Designing an antibody against a Vibrionaceae helix-turn-helix protein

How can an antibody grip a surface where acidic and basic side chains sit close together, beside a loop of greasy residues and backbone groups? Any polar group it covers gives up water and needs a partner in return. This site belongs to a helix-turn-helix domain-containing protein from Vibrionaceae. All structures and binding effects here come from prediction, not laboratory tests.

Target: MIRPQNPKLAKISIVTLKQASDLIGLSTKTLREKANEGIYPSTVMSKINGTWMVDTEEWNRWHRAKM

Starting antibody Fv: VH: QVQLVESGGGVVQPGRSLRLSCAASGFTLSKHNMHWVRQAPGKGLEWVAVILSDGGDKYYTDSVKGRFTISRDNSKNTLYLQMNTLRAEDTAVYYCARRPPSGSSSPRSAMDVWGKGTTVTVSS VL: DIQMTQSPSSLSASVGDRVTITCRASQSVESRLNWYQQKPGKAPKLLIYAASNLQSGVPSRFSGSGSGTDFTLTISSLQPEDFATYYCQQNYKIPKTFGGGTKVEIK

Modelled complex:
């Protein structure tokens, strides 16, 4: 999900697959396969301007709810 | 030539087990998300399970969780479905199917290659 | 789970007819909707992926449209080999649910 430009200085939680891979510890291939299979809702992973993006706050929220 | 061939179906009593195999040729099975889909006699298609290409994570439809296990053996280029505690409602033709691998920028969304199916009949 | 409702469940048509099959999802699946063709005793065959993209080798008389919850498969001029059952399938989230099917029969 793309936020409008010009936000105030806020913590960035929506990241690329590469960045998510570094933070979460899953490979970019694993994250892409999960995205393409619809494992997560679009609030967690979605395609923005042709690029997969991950909301790391929603990732944590989703996984905590499934514990 | 890209091909999937299922085997291992048969007639079994409720409560018993079967293992289905799906042999892949013409492509490397481990590079694809692989699915099982079943079709009860005279009924529509029902998705059963998927095993992801990387990491091997597995997901199931609710009616088979705890009873069925999807797996693969990369050295044999073969997908499996272990079906335990079989019930009459598991009676169906079982198909294996593949998805194309994810590209960095290409949407891949559908099962493009299907096997011929193998029939499982669970009757008392 | 996302419910997929196809209509009609069956239809009779003649060679040359324009045939339209609809599929409705219980919640948005964006454009992650596939169409398959299945003939008796055979495995399903992919026709359309991502709502409107024609699979390689599929005749151009097949087309798909829609997004969100409402989708359509159209056969512009029905041919003898098109008499089959057609299924939509959402690929938005697991479980990957299919529609109930639409049987297209010879009139």
């Amino acid at each position: 999900m793309i936020r409008p430009q010009n936000p105030k200085l806020a913590k960035i939680s929506i990241v690329t697959l590469k960045q998510a891979s570094d933070l979460i510890g899953l490979s970019t291939k694993t994250l892409r396969e999960k995205a393409n299979e619809g494992i997560y809702p679009s609030t967690v992973m979605s395609k923005i301007n042709g690029t997969w993006m991950v909301d790391t706050e929603e990732w944590n929220r989703w996984h905590r709810a499934k514990m | 030539q890209v091909q999937l061939v299922e085997s291992g179906g048969g007639v079994v009593q409720p409560g018993r087990s079967l293992r289905l195999s799906c042999a892949a040729s013409g492509f490397t099975l481990s590079k694809h998300n692989m699915h099982w889909v079943r079709q009860a006699p005279g009924k529509g298609l029902e998705w059963v399970a998927v095993i992801l290409s990387d990491g091997g994570d597995k997901y199931y439809t609710d009616s088979v969780k705890g009873r069925f296990t999807i797996s693969r053996d990369n050295s044999k280029n073969t997908l499996y479905l272990q079906m335990n505690t079989l019930r009459a409602e598991d009676t169906a033709v079982y198909y294996c199917a593949r998805r194309p691998p994810s590209g960095s920028s290409s949407p891949r969304s559908a099962m493009d290659v299907w096997g011929k199916g193998t029939t499982v009949t669970v009757s008392s | 789970d996302i419910q997929m409702t196809q209509s009609p469940s069956s239809l009779s048509a003649s060679v040359g007819d324009r045939v339209t099959i609809t599929c409705r999802a219980s919640q948005s699946v964006e454009s992650r909707l596939n169409w398959y063709q299945q003939k008796p005793g055979k495995a399903p065959k992919l026709l359309i992926y991502a709502a409107s993209n024609l699979q390689s080798g599929v005749p151009s008389r097949f087309s798909g449209s829609g997004s969100g919850t409402d989708f359509t498969l159209t056969i512009s001029s029905l041919q003898p080999e098109d008499f089959a059952t057609y299924y939509c399938q959402q690929n938005y989230k697991i479980p990957k649910t299919f529609g109930g099917g639409t049987k297209v029969e010879i009139k």

Numbering is sequential along each chain, and antibody residues are labelled heavy or light. Each trial edits the working design, the best found up to then.

Trial 1. The variant with heavy Asp54 to Gly and heavy Arg99 to Leu shows essentially unchanged predicted binding. Heavy Asp54 loses hydrogen bonds to target Ser27 and Thr30, and heavy Arg99 its salt bridge to target Glu37. A new bond from heavy Ser109 to the target Asn36 backbone may partly compensate. The starting design stays.

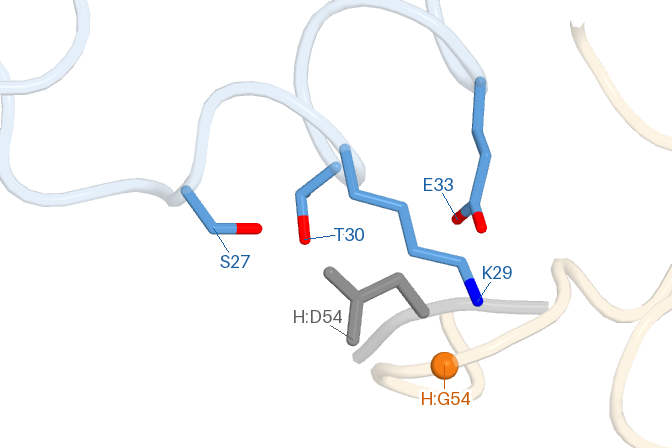
Heavy Asp54 to Gly near target Ser27, Lys29, Thr30 and Glu33, with the old side chain gray, the new orange and the target blue. The close-ups each come from a single predicted structure, whose polar contacts are dashed; a bond that most other predictions lack is treated as absent in the text.

Trial 2. The predicted outcome of heavy Leu52 to Arg with light Glu30 to Tyr is a large loss of binding. Light Glu30 only grazed target Ser42, but heavy Leu52, in CDR-H2, lay against target Lys34 and Glu37. A long, charged arginine may fit poorly there, though the variant cannot be placed reliably.

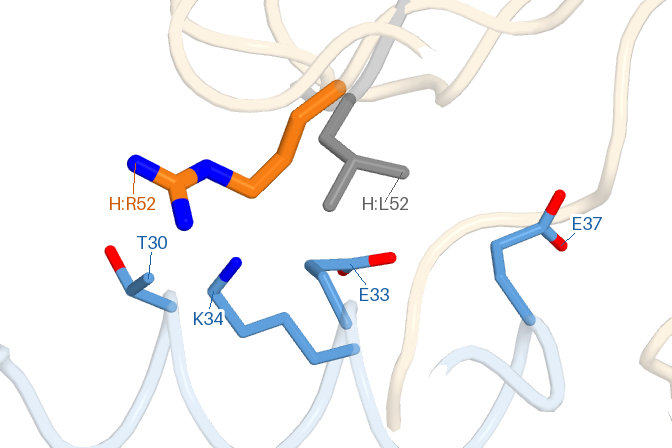
Heavy Leu52 to Arg, overlaid on the earlier pose, with target Thr30, Glu33, Lys34 and Glu37.

Trial 3. With heavy Val50 to Lys and heavy Asp54 to His, modelled binding appears greatly diminished. Heavy Val50 rested against target Glu37, and heavy Asp54 bonded to target Ser27 and Thr30. Since glycine was tolerated at heavy 54, added bulk or charge is a likelier cause than lost bonds, but the new pose is uncertain.

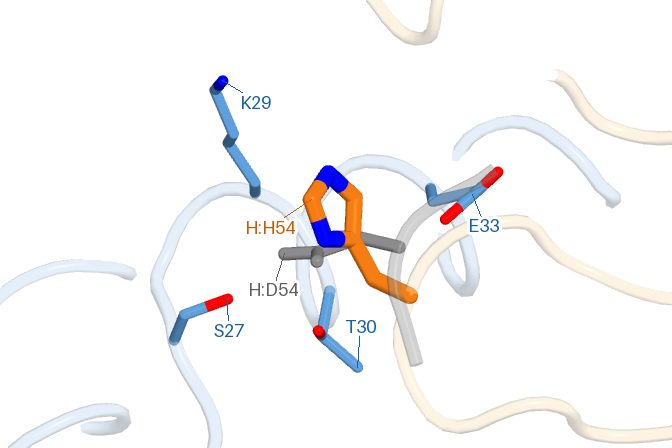
Heavy Asp54 to His with target Ser27, Lys29, Thr30 and Glu33.

Trial 4. If heavy Pro101 to Val and light Lys96 to Gly are introduced, the computed verdict is no real change. Neither residue at heavy 101 engages the target. Light Lys96's salt bridge to target Glu37 disappears, perhaps offset by a new one between heavy Arg99 and target Glu33. Neither edit is kept.

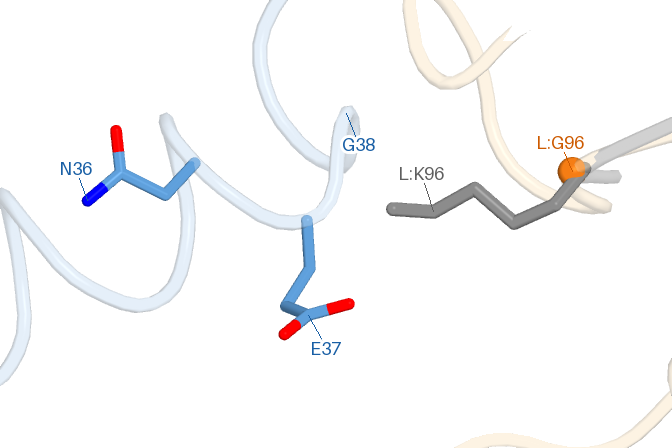
Light Lys96 to Gly with target Asn36, Glu37 and Gly38.

Trial 5. Carrying heavy Leu52 to His and heavy Arg99 to Asn, the antibody is predicted to bind far more weakly than the working design. Both original residues touched target Glu37. The arginine was replaceable in trial 1, casting suspicion on the polar ring at heavy 52, but no dependable pose emerges to confirm this.

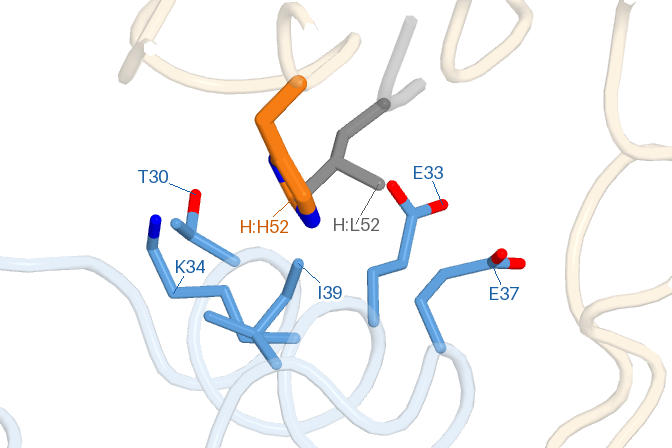
Heavy Leu52 to His with target Thr30, Glu33, Lys34, Glu37 and Ile39.

Trial 6. The variant with light Asn91 to Glu and light Ile94 to Arg shows reduced predicted binding. In CDR-L3, light Asn91 brushed target Asn36, while light Ile94 lay against target Ile39 and bonded to the Gly38 backbone. Charge may disrupt this nonpolar contact, although the variant's placement is unresolved.

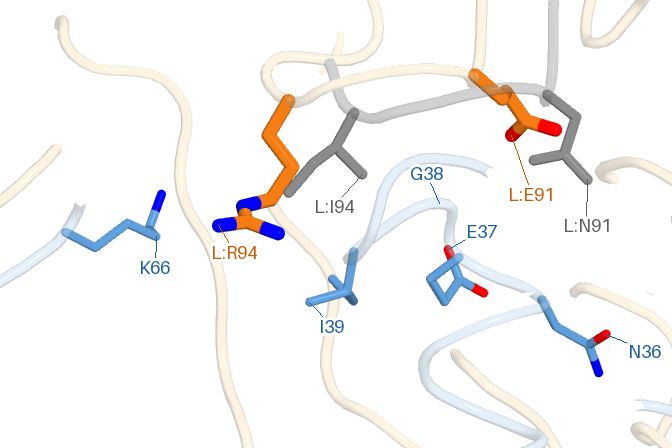
Light Ile94 to Arg and Asn91 to Glu with target Asn36, Glu37, Gly38, Ile39 and Lys66.

Trial 7. The expected outcome of heavy Ser102 to Asn with heavy Ser106 to Gly is little change in binding. In CDR-H3, the asparagine keeps serine's hydrogen bond to target Asn36 but drops the one to Glu33. Heavy Ser106 had hardly any contact to lose. The starting design remains.

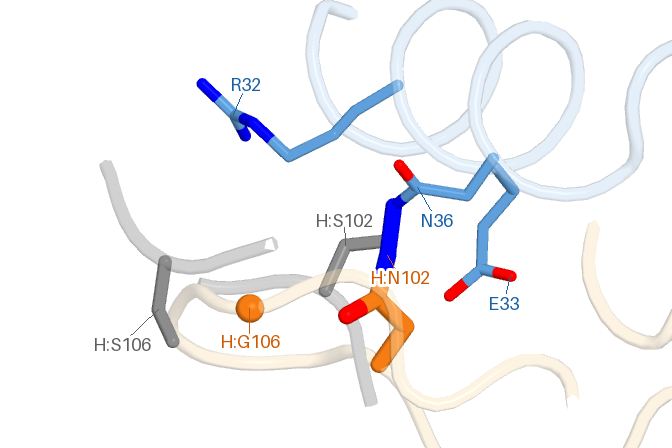
Heavy Ser102 to Asn and Ser106 to Gly with target Arg32, Glu33 and Asn36.

Trial 8. With heavy Gly55 to Tyr and light Asn91 to Tyr, modelled binding appears unaffected. Heavy Tyr55 reaches target Thr30, which glycine did not, while light Tyr91 only skims the target. Lost hydrogen bonds to target Glu33 and Asn36 may cancel the gain. Both edits are dropped.

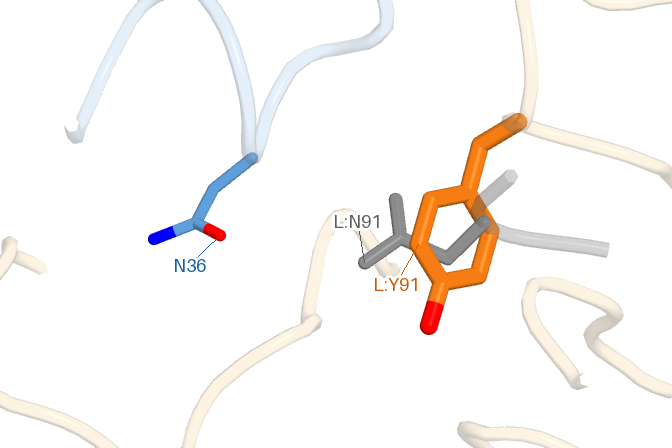
Light Asn91 to Tyr with target Asn36.

Trial 9. If heavy Gly55 to Asp and light Asn91 to Ser are introduced, the computed verdict for binding is improvement. Heavy Asp55 adds a salt bridge to target Lys34, while light Ser91 makes no lasting contact. Heavy Asp54 now pairs with target Lys29, and heavy Arg99 with Glu33. Better charge matching plausibly outweighs the hydrogen bonds lost nearby. Both edits enter the working design.

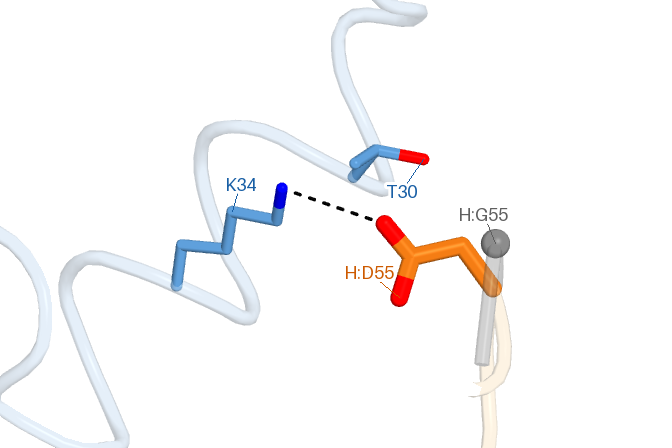
Heavy Gly55 to Asp with target Thr30 and Lys34.

Trial 10. Carrying heavy Tyr59 to Phe and light Lys93 to Gln, the antibody is predicted to bind far more strongly. Without its hydroxyl, the heavy 59 ring meets target Trp62 as well as Ile39. Light Gln93 settles against target Pro41, whereas the lysine only grazed Gly38. Both changes probably suit this nonpolar patch, and both are kept.

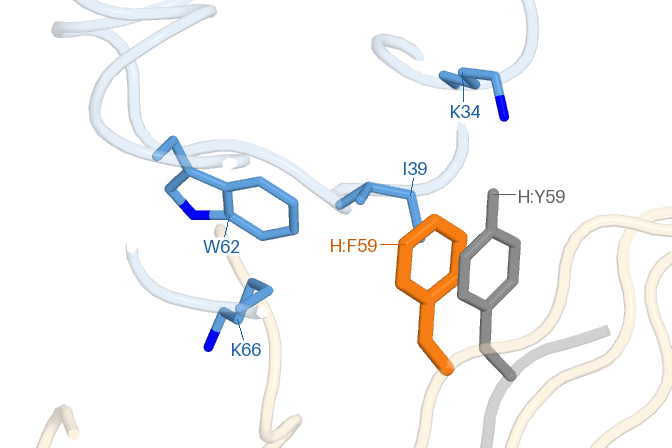
Heavy Tyr59 to Phe with target Lys34, Ile39, Trp62 and Lys66.

Trial 11. The variant with heavy Arg99 to Leu and light Ile94 to Val shows sharply reduced predicted binding. Leucine forfeits salt bridges to target Glu33 and Glu37. The shorter valine loses target Trp62 and a backbone bond to Ile39. The same leucine was tolerated in trial 1, so the valine may be responsible, or the arginine may matter more in this design.

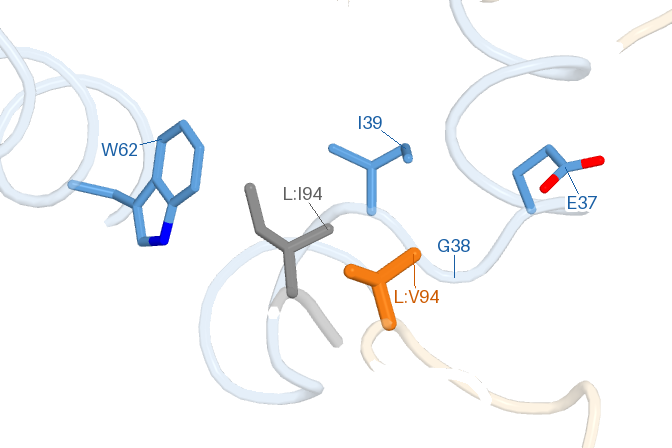
Light Ile94 to Val with target Glu37, Gly38, Ile39 and Trp62.

Trial 12. The predicted outcome of light Val29 to Ile with light Tyr92 to Ser is a gain in binding. Light 29 stays off the target, and the serine gives up tyrosine's hydrogen bond to target Ser42. Light Lys96 gains contact with target Gly38, hinting that CDR-L3 seats better, but the contacts do not really explain the gain. Both edits are kept.

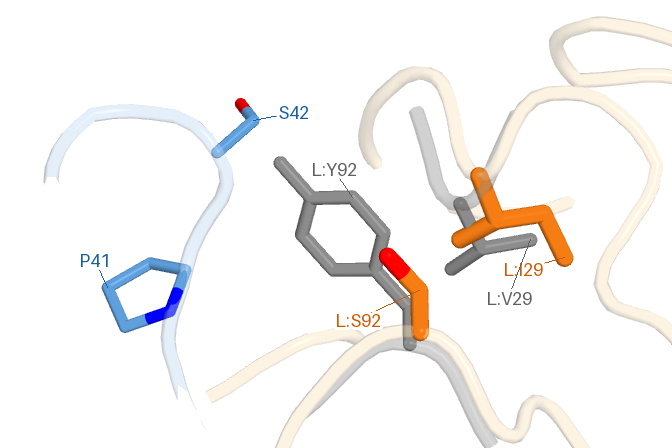
Light Tyr92 to Ser and Val29 to Ile with target Pro41 and Ser42.

Trial 13. With heavy Asp54 to Tyr and heavy Ser109 to Gly, modelled binding appears diminished. Tyrosine lies against target Lys29 but loses aspartate's salt bridge to it and the hydrogen bond to Thr30. Glycine loses serine's bond to the target Glu37 backbone. Either loss could contribute.

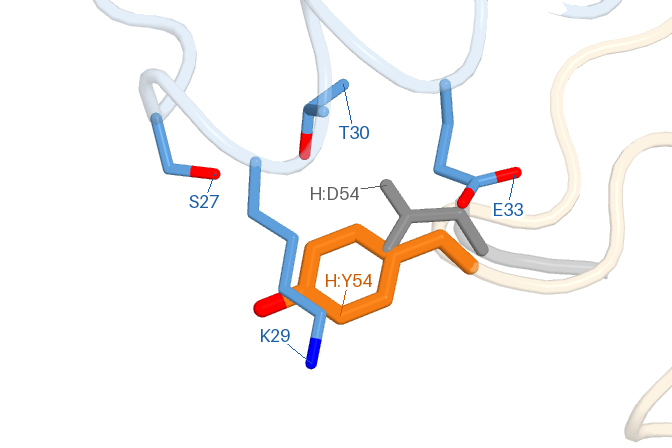
Heavy Asp54 to Tyr with target Ser27, Lys29, Thr30 and Glu33.

Trial 14. If heavy Leu52 to Ile and light Ser91 to Gly are introduced, the computed verdict for binding is severe impairment. Isoleucine trades target Glu37 for Lys34, and heavy Phe59 loses target Trp62. Light 91 stays marginal. Branching closer to the backbone may spoil the fit at heavy 52, though glycine could also loosen CDR-L3.

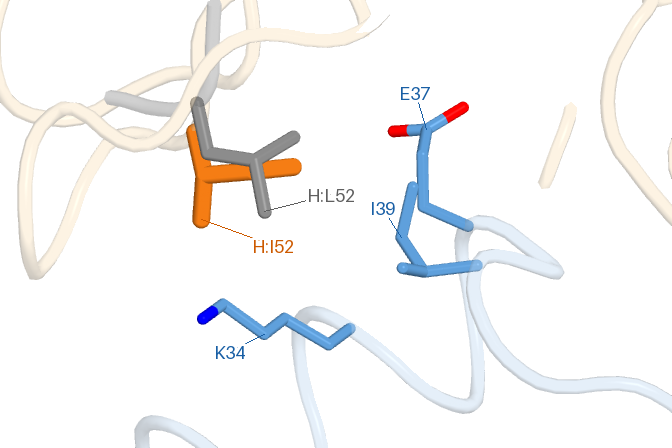
Heavy Leu52 to Ile with target Lys34, Glu37 and Ile39.

Trial 15. Carrying heavy Phe59 to Tyr and heavy Ser102 to Asp, the antibody is predicted to bind much more weakly. The tyrosine bonds to target Lys34, but both it and light Ile94 lose target Trp62. The aspartate bonds to target Asn36 in place of Glu33, whose like charge may repel it.

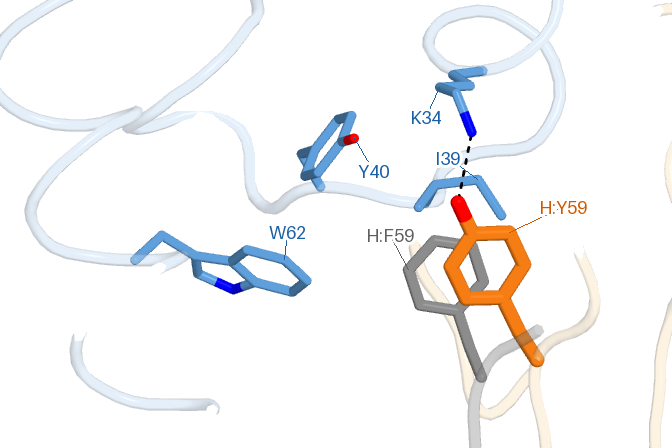
Heavy Phe59 to Tyr with target Lys34, Ile39, Tyr40 and Trp62.

Trial 16. The variant with heavy Phe59 to Tyr and light Lys96 to Leu shows greatly reduced predicted binding. The pose shifts, leucine loses the salt bridge to target Glu37, and tyrosine again exchanges target Trp62 for Lys34. The repeat points to the hydroxyl as a liability, though it is never tested alone.

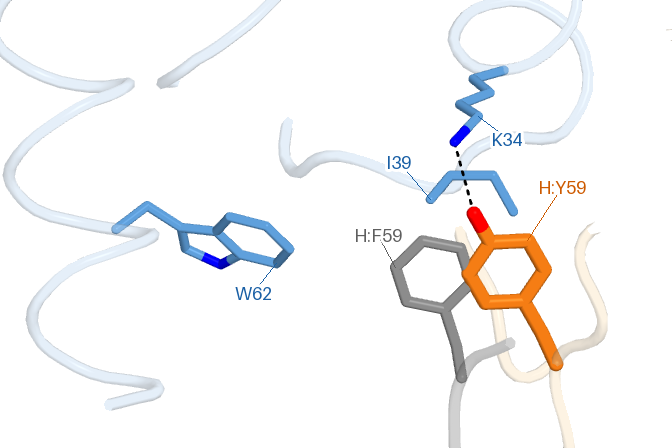
Heavy Phe59 to Tyr with target Lys34, Ile39 and Trp62.

The best design is that of trial 12, with a confidently modelled interface and far better predicted binding than the start. It carries heavy Asp55 and Phe59 and light Ile29, Ser91, Ser92 and Gln93.

Final design: VH: QVQLVESGGGVVQPGRSLRLSCAASGFTLSKHNMHWVRQAPGKGLEWVAVILSDDGDKFYTDSVKGRFTISRDNSKNTLYLQMNTLRAEDTAVYYCARRPPSGSSSPRSAMDVWGKGTTVTVSS VL: DIQMTQSPSSLSASVGDRVTITCRASQSIESRLNWYQQKPGKAPKLLIYAASNLQSGVPSRFSGSGSGTDFTLTISSLQPEDFATYYCQQSSQIPKTFGGGTKVEIK

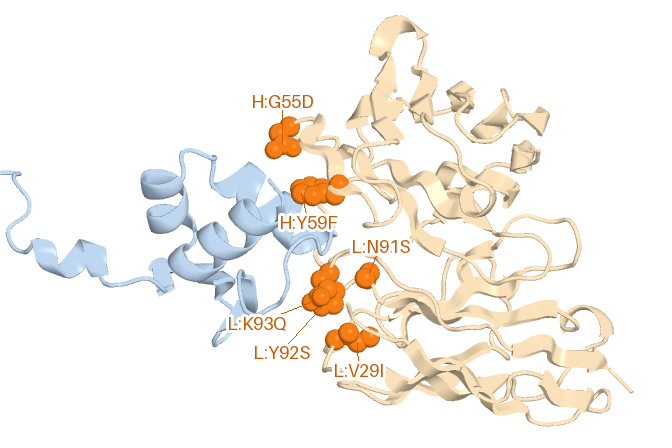
The final complex, with the target pale blue, the antibody pale orange and changed side chains as orange spheres.

Because edits came in pairs, preferences at single positions are inferences. The predictions favor acids at heavy 54, 55 and 57, facing target Lys29 and Lys34. They favor surrounding target Glu37 with hydrogen-bond donors (heavy Asn33, His35 and Ser109) and positive charges (heavy Arg99 and light Lys96), although each charge was dispensable in the starting design. Target Ile39 and Trp62 are best met by closely fitted nonpolar side chains: heavy Leu52, heavy Phe59 and light Ile94. Glutamine suits light 93, beside target Pro41, and serine serves at light 91 and 92. The predictions argue against replacing heavy Leu52, putting rings at heavy 54 or an acid at heavy 102, shortening or charging light Ile94, and restoring the hydroxyl at heavy 59.